# Mutational analysis of a minibinder against CyaY

The target is CyaY, an iron-sulfur cluster assembly protein from a Gammaproteobacteria bacterium. The site lies mainly on its β-strands and their connecting loops.

Target sequence: MTDTLTEQAFHALLDDLMFAIEDEVDTLDDDFDFDRTSGQLVITFPNTSQVIVSRQVVQQQLWVAAKSGGFHLTYEASDWVCQSTSERLWVLLARVFQEQWRADSTAFNHLT

Starting minibinder, 76 residues: SNILTPEQEKKYEEAIAQAQKIKAKLEDHRAKEGKAATRELAEKQAQKIRKVSEKNGFSRGHLEYLLAVGVNPYLQ

Predicted complex (target, then binder):
Amino acid sequence: MTDTLTEQAFHALLDDLMFAIEDEVDTLDDDFDFDRTSGQLVITFPNTSQVIVSRQVVQQQLWVAAKSGGFHLTYEASDWVCQSTSERLWVLLARVFQEQWRADSTAFNHLT
Amino acid sequence: SNILTPEQEKKYEEAIAQAQKIKAKLEDHRAKEGKAATRELAEKQAQKIRKVSEKNGFSRGHLEYLLAVGVNPYLQ
Repeated sequence: MTDTLTEQAFHALLDDLMFAIEDEVDTLDDDFDFDRTSGQLVITFPNTSQVIVSRQVVQQQLWVAAKSGGFHLTYEASDWVCQSTSERLWVLLARVFQEQWRADSTAFNHLT
Repeated sequence: SNILTPEQEKKYEEAIAQAQKIKAKLEDHRAKEGKAATRELAEKQAQKIRKVSEKNGFSRGHLEYLLAVGVNPYLQ
């Protein structure tokens, strides 16, 4: 069963999450680029492909749009869990970076 | 399924590139014509993306990615 959050708590969780994603990617030696817009974080890979992380406020969902598809995550027991794959967020992002950047990427592994 | 045939994959790469061009055009349009007019144009561009996805048999997930790249920031 998903946790219900106040709108303020949801935004705070998503803000912290987006900073954590940026911090992790910043540890990589490669030239990634970030673009922040209202409710979104766009990560541009050195190979020019993108991953988009969005907040879906009404549904209280985190959305990760990757080249392989869109993944919708709900907050469950203090974790963000992908509805379609049951992956926790950090597992999902690690897999996305391996698929979309490099198969040997270790990005997000220590957060899983 | 997220699995595309090699022919579909080629069409998908073309669609991603086109979505990136649409984003650039929508941003320029917003600077010149404002937010409301651009939202209207973005809705029309979204329908074009949906038709391309349907024509090529892209999955829902692939369609969602194309929309996120090309139009979603302008539909608000």

Initially, Tyr12, Glu13 and Ile16 of binder helix 1 surround target Lys67. In binder helix 3, Tyr65 lies against target Gln50, Ala65, Ala66 and Lys67, while Glu64 and Ala68 meet target Trp63.

All structures and binding changes here are computed, not measured. Each candidate is built on and compared with the baseline, the best design up to that point. Mutations always refer to the binder.

## 1. Glu64→Asp and Gln76→His

Computed binding goes down with Glu64→Asp and Gln76→His. In helix 3, the shorter aspartate only grazes target Trp63, against which glutamate rests. The C-terminal residue also loses a faint contact with target Ser38, so either mutation may contribute.

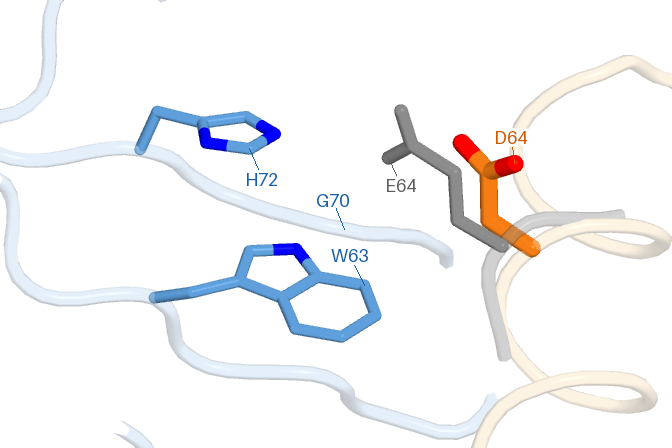
Glu64→Asp near target Trp63, Gly70 and His72, with the old side chain gray, the new one orange and target residues blue. Each close-up shows one of several predicted models, with close polar atoms joined by dashes; only those that persist from model to model count as bonds in the text.

## 2. Asn2→Glu and Gln20→Glu

Asn2→Glu with Gln20→Glu is expected to hurt. Loop position 2 engages CyaY in neither form, while position 20 in helix 1 loses light contact with target Thr48 and Gln50. A carboxylate may suit this uncharged polar patch less well than an amide, which can donate hydrogen bonds.

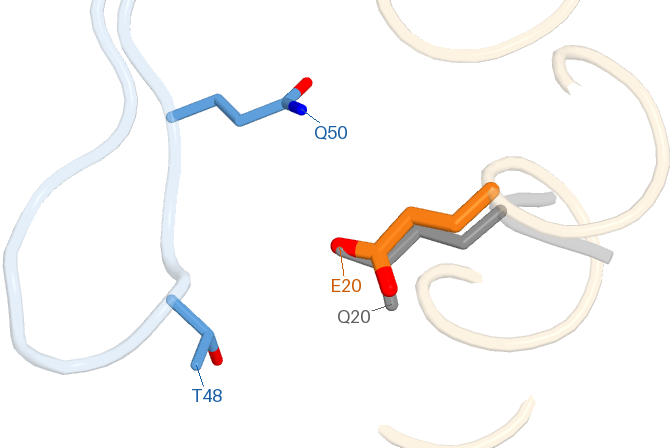
Gln20→Glu beside target Thr48 and Gln50.

## 3. Glu13→Thr and Gly61→Thr

The calculation strongly disfavors Glu13→Thr with Gly61→Thr and cannot place this candidate reliably. In the baseline, Glu13 forms a salt bridge with target Lys67, and Gly61 in helix 3 skims target Gly69 and Gly70. Lost charge pairing and crowding by a branched side chain are both plausible causes.

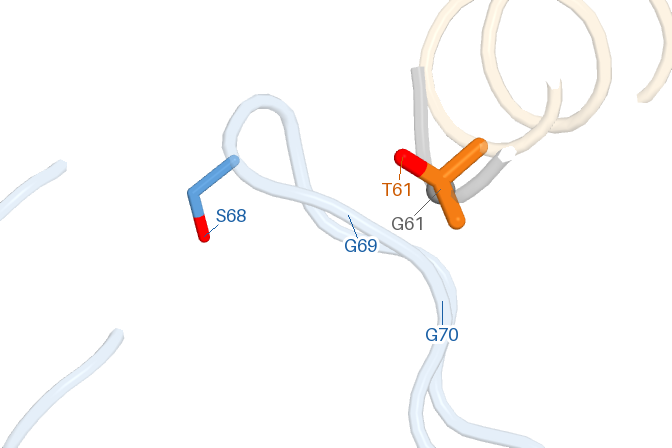
Gly61→Thr with target Ser68, Gly69 and Gly70.

## 4. His29→Thr

His29→Thr leaves computed binding essentially unchanged. Neither side chain at this helix 1 position maintains contact with CyaY, and the baseline keeps histidine.

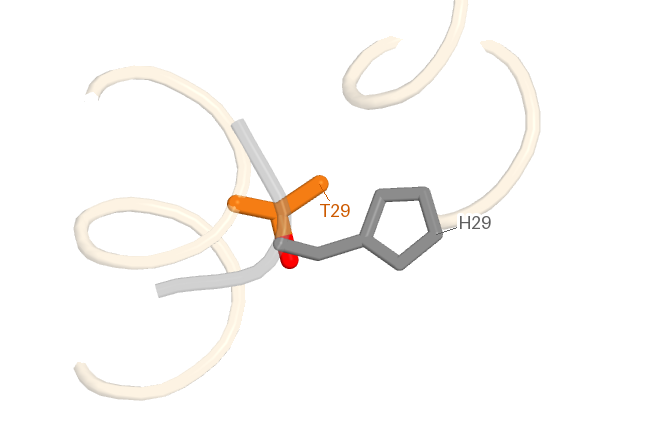
His29→Thr, with no target residue near enough to draw.

## 5. Pro73→Ala and Gln76→Asn

With Pro73→Ala and Gln76→Asn, the modelled interface improves, and both enter the baseline. In helix 3, Pro73 only brushes target Gln40, whereas Ala73 rests on target Thr37 and hydrogen-bonds through its backbone to target Ser38. Position 76 loses its marginal contact with that serine. Removing the proline ring may let the backbone settle against CyaY, although neither mutation is tested alone.

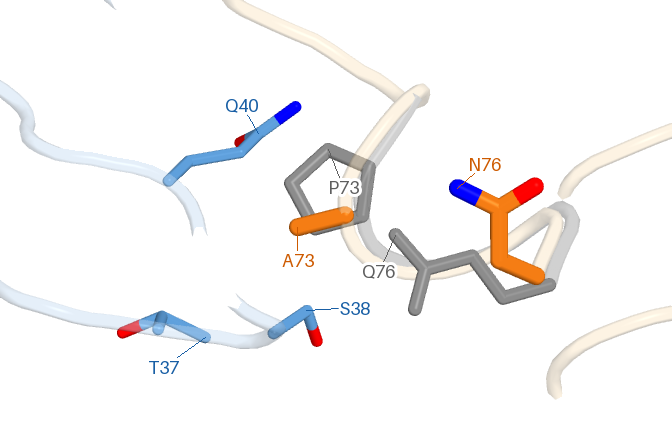
Pro73→Ala and Gln76→Asn near target Thr37, Ser38 and Gln40.

## 6. Leu4→Met and Asn72→Phe

Leu4→Met with Asn72→Phe is expected to help, and the pair is carried forward. Loop position 4 stays outside the interface. In helix 3, Phe72 lies against target Trp63, whereas asparagine scarcely reaches target Gln40. The aromatic contact may outweigh an accompanying loss of packing between binder Tyr65 and target Ile52.

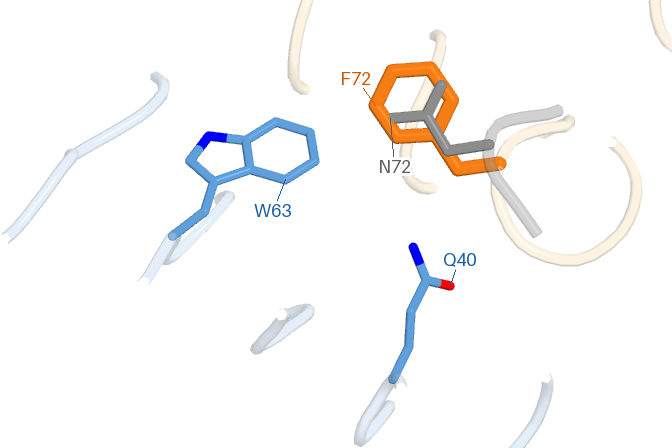
Asn72→Phe beside target Gln40 and Trp63.

## 7. Tyr65→Gly and Ala73→Val

Computed binding falls sharply with Tyr65→Gly and Ala73→Val, and no dependable complex emerges. Glycine removes the side chain that hydrogen-bonds to the target Gln50 backbone and covers the neighboring surface. Valine could also crowd target Thr37, so the loss cannot be assigned to one mutation.

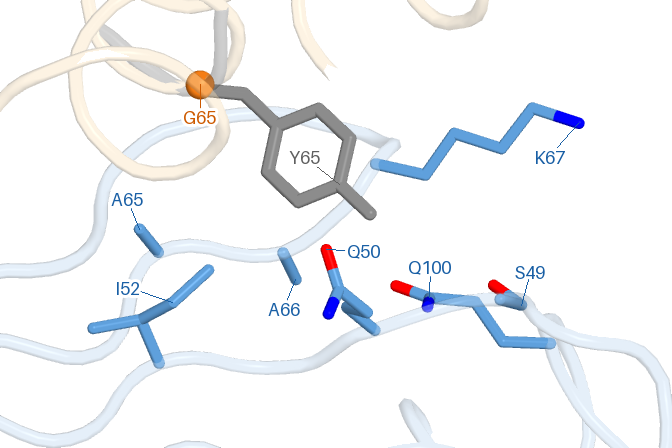
Tyr65→Gly laid onto the earlier design's pose, near target Gln50, Ala65, Ala66 and Lys67.

## 8. Glu13→Ile and Arg30→Gln

The modelled interface deteriorates under Glu13→Ile and Arg30→Gln, both in helix 1. Isoleucine cannot keep the salt bridge to target Lys67, and Gln30 gives up a glancing contact with target Thr37. The missing charge pair seems the likelier cause.

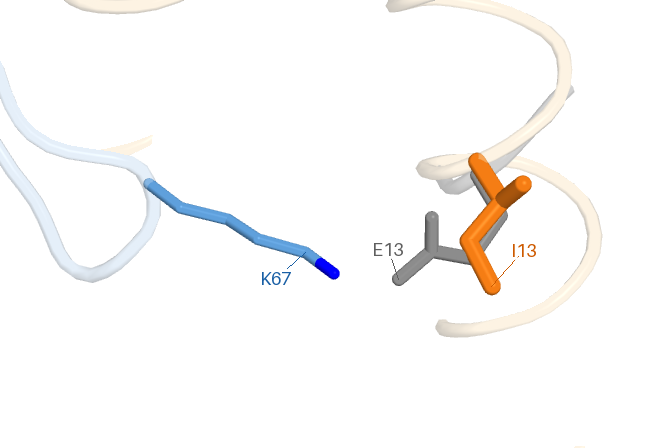
Glu13→Ile next to target Lys67.

## 9. Tyr12→Phe and Tyr65→Phe

Together, Tyr12→Phe and Tyr65→Phe are expected to hurt severely, and the binder's placement becomes uncertain. In the baseline, Tyr12 hydrogen-bonds to the backbone of target Lys67, and Tyr65 to that of target Gln50. Phenylalanine keeps the ring but lacks the hydroxyl, suggesting that one or both bonds matter greatly.

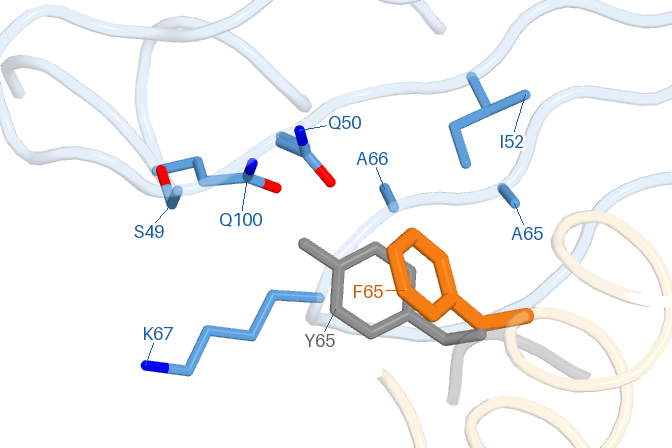
Tyr65→Phe among target Gln50, Ile52, Ala65, Ala66 and Lys67.

## 10. Ile16→Tyr and Phe72→Thr

Ile16→Tyr with Phe72→Thr is heavily disfavored by the calculation. Without a trustworthy arrangement, the new contacts are unknown. Tyrosine may be too bulky where Ile16 meets target Lys67, and threonine removes the ring that lies on target Trp63.

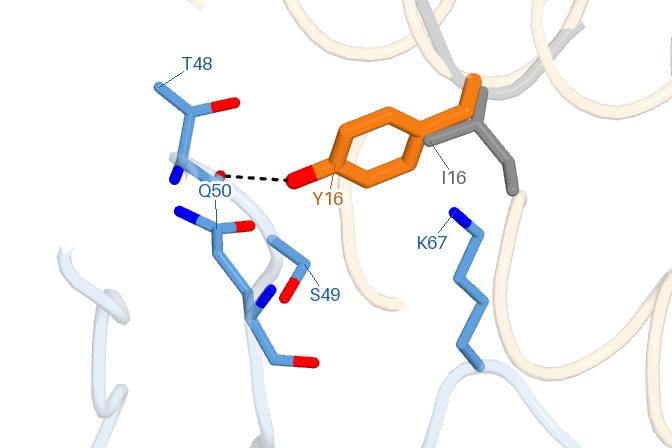
Ile16→Tyr with target Thr48, Ser49, Gln50 and Lys67.

## 11. Glu13→Asp

Glu13→Asp raises computed binding and joins the baseline. Both acids form a salt bridge from helix 1 to target Lys67, so the contacts alone do not explain the gain. The shorter side chain may sacrifice less freedom of movement on pairing.

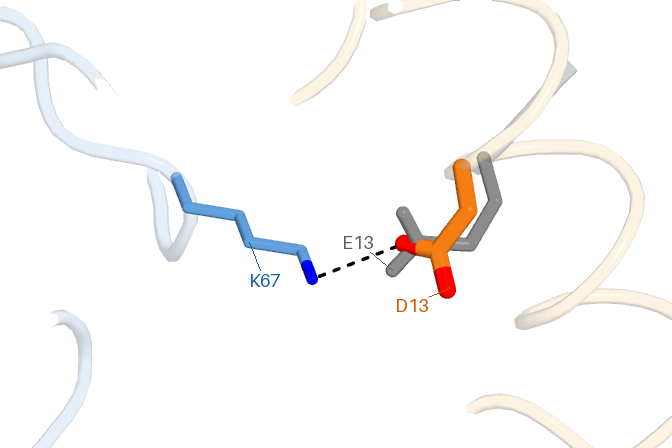
Glu13→Asp beside target Lys67.

## 12. Gly61→Ser and Asn76→Thr

Gly61→Ser with Asn76→Thr lowers computed binding. Contact nevertheless increases: Ser61 presses on target Gly69, which glycine only skims, and Thr76 newly grazes target Ser38. One reading, consistent with the earlier threonine at position 61, is that helix 3 has little room for a side chain here.

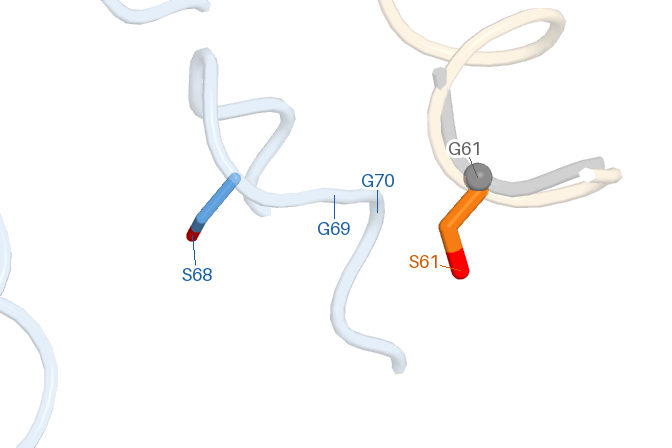
Gly61→Ser near target Ser68, Gly69 and Gly70.

## 13. Lys23→Asn and Gln45→His

The calculation is roughly indifferent to Lys23→Asn with Gln45→His, and neither is retained. Position 23 in helix 1 loses tenuous contacts with target Asp35, Val42 and Gln50. Position 45 in helix 2 makes no lasting contact before or after.

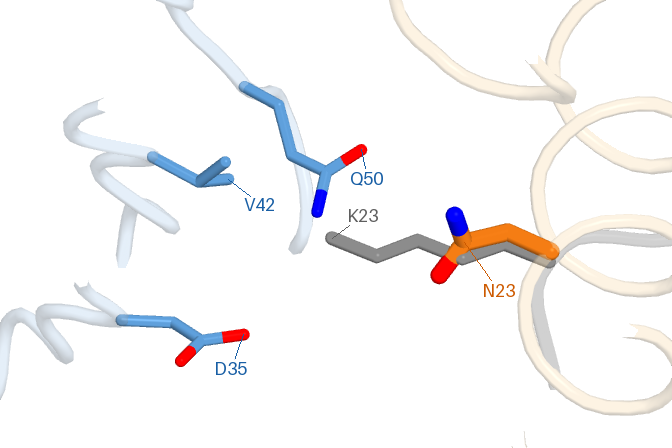
Lys23→Asn with target Asp35, Val42 and Gln50.

## 14. Gln20→Lys and Phe72→Asp

Computed binding stays about level with Gln20→Lys and Phe72→Asp, so the baseline stands. Gln20 by now hydrogen-bonds to the target Thr48 backbone; lysine keeps that bond and also bonds to the threonine's side chain. Phe72 rests on target Gln40 and Trp63, whereas aspartate only brushes the former. A gain and a loss may cancel.

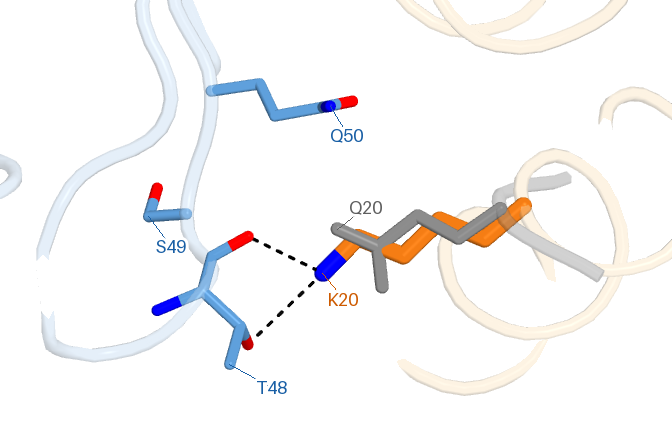
Gln20→Lys beside target Thr48, Ser49 and Gln50.

## 15. Glu64→Leu

With Glu64→Leu, the modelled interface deteriorates markedly. Glutamate lightly touches target Trp63, Gly70 and His72, while leucine sits firmly against that tryptophan and glycine. Binder Tyr65 gains packing with target Ile52, and binder Ala73 a backbone hydrogen bond to target Gln40, but binder Ala68 loses its packing with target Trp63. Leucine may shift helix 3 into a poorer fit despite the added contacts.

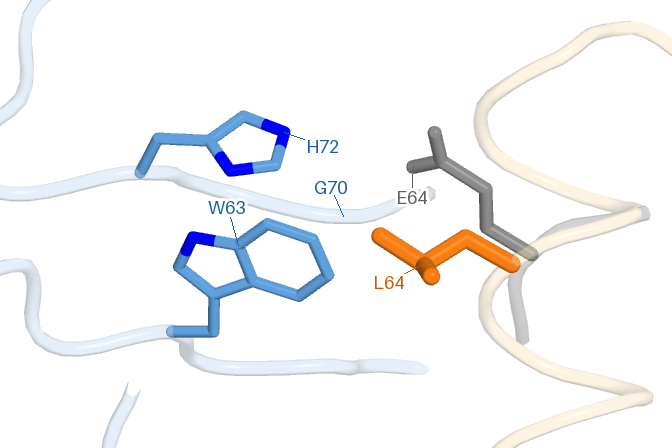
Glu64→Leu near target Trp63, Gly70 and His72.

## 16. Glu9→Asn and Lys23→Leu

The helix 1 pair Glu9→Asn and Lys23→Leu is disfavored by the calculation. Position 9 has no persistent target partner in either form, and Leu23 loses faint contacts with target Asp35, Val42 and Gln50. Candidate 13 loses the same contacts without a net penalty, so they do not explain this result.

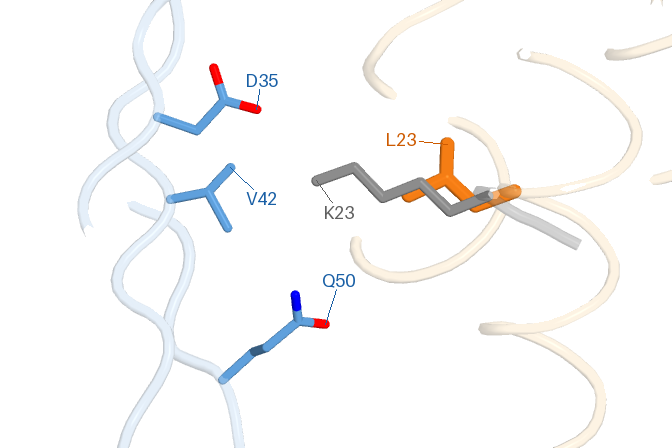
Lys23→Leu with target Asp35, Val42 and Gln50.

## 17. Ile16→Leu and Tyr65→Trp

Ile16→Leu with Tyr65→Trp sends computed binding steeply down, leaving the binding mode unresolved. Both original residues lie against target Lys67. Tryptophan is larger than tyrosine and lacks its hydroxyl, so it may disrupt the fit and the bond to target Gln50. Leucine's different branching could also contribute.

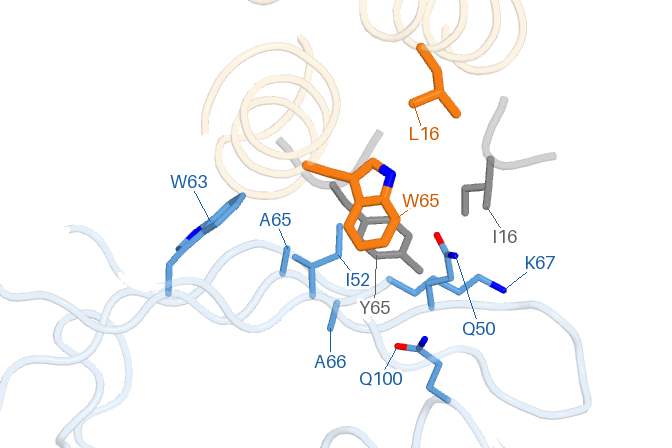
Tyr65→Trp and Ile16→Leu near target Gln50, Ile52, Trp63 and Lys67.

## 18. Ala68→Gly and Phe72→Tyr

Ala68→Gly with Phe72→Tyr is expected to hurt substantially. Ala68 nestles against target Ile52 and Trp63, which glycine hardly reaches. Tyr72 keeps the packing with target Trp63 but not Gln40, and binder Tyr65 gains contact with target Ile52. Glycine may leave a gap and loosen helix 3, though its effect is not isolated.

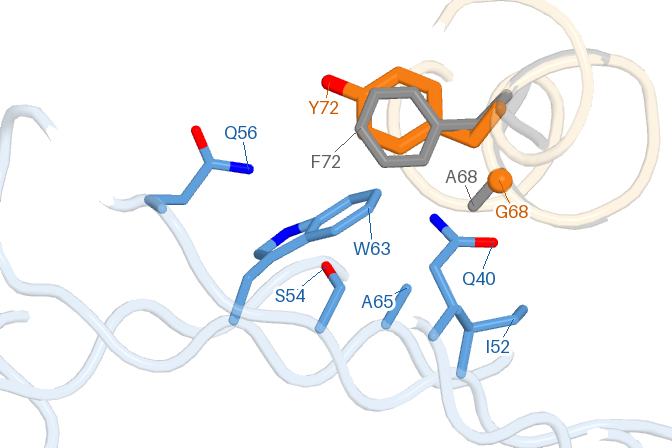
Phe72→Tyr and Ala68→Gly among target Gln40, Ile52, Ser54 and Trp63.

## 19. Arg30→Ser

Arg30→Ser has no appreciable effect on computed binding and is not adopted. Serine drops the helix 1 arginine's glancing contacts with target Thr37 and Ser38, which appear dispensable.

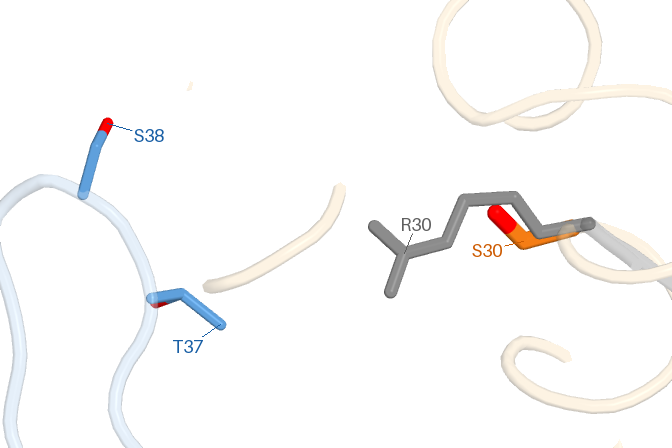
Arg30→Ser near target Thr37 and Ser38.

## Final design and target preferences

The best design is candidate 11, whose computed binding is far above that of the start. It carries Leu4→Met, Glu13→Asp, Asn72→Phe, Pro73→Ala and Gln76→Asn.

Final sequence: SNIMTPEQEKKYDEAIAQAQKIKAKLEDHRAKEGKAATRELAEKQAQKIRKVSEKNGFSRGHLEYLLAVGVFAYLN

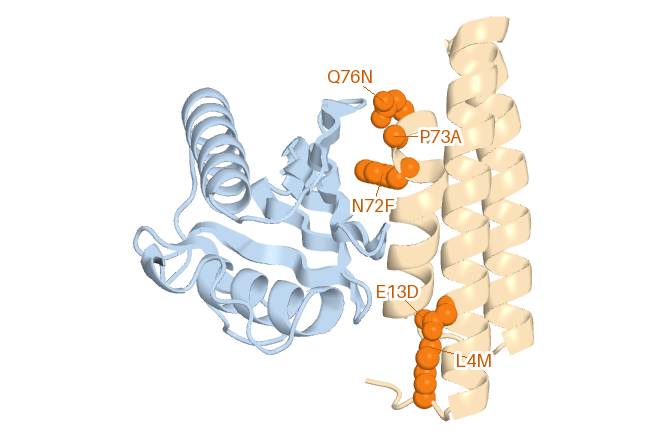
The final complex, with CyaY pale blue, the binder pale orange and side chains that differ from the start as orange spheres.

In binder helix 1, the predictions favor enclosing target Lys67 with Tyr12, Ile16 and an acid at position 13, preferably aspartate. A hydrogen-bond donor at position 20 appears to suit target Thr48.

In helix 3, they favor Tyr65 bonded to the target Gln50 backbone, a small Ala68 against target Ile52 and Trp63, and Ala73 beside target Thr37 and Ser38. Phe72 supplies a ring against target Trp63, although aspartate there is tolerated alongside binder Lys20.

The calculations argue against leucine at binder position 64, where glutamate fares best. With less certainty, because the mutations come in pairs, they also discourage removing the charge at 13, stripping the hydroxyls from 12 and 65, reshaping 16 or 65, adding a side chain at 61, or placing glycine at 68.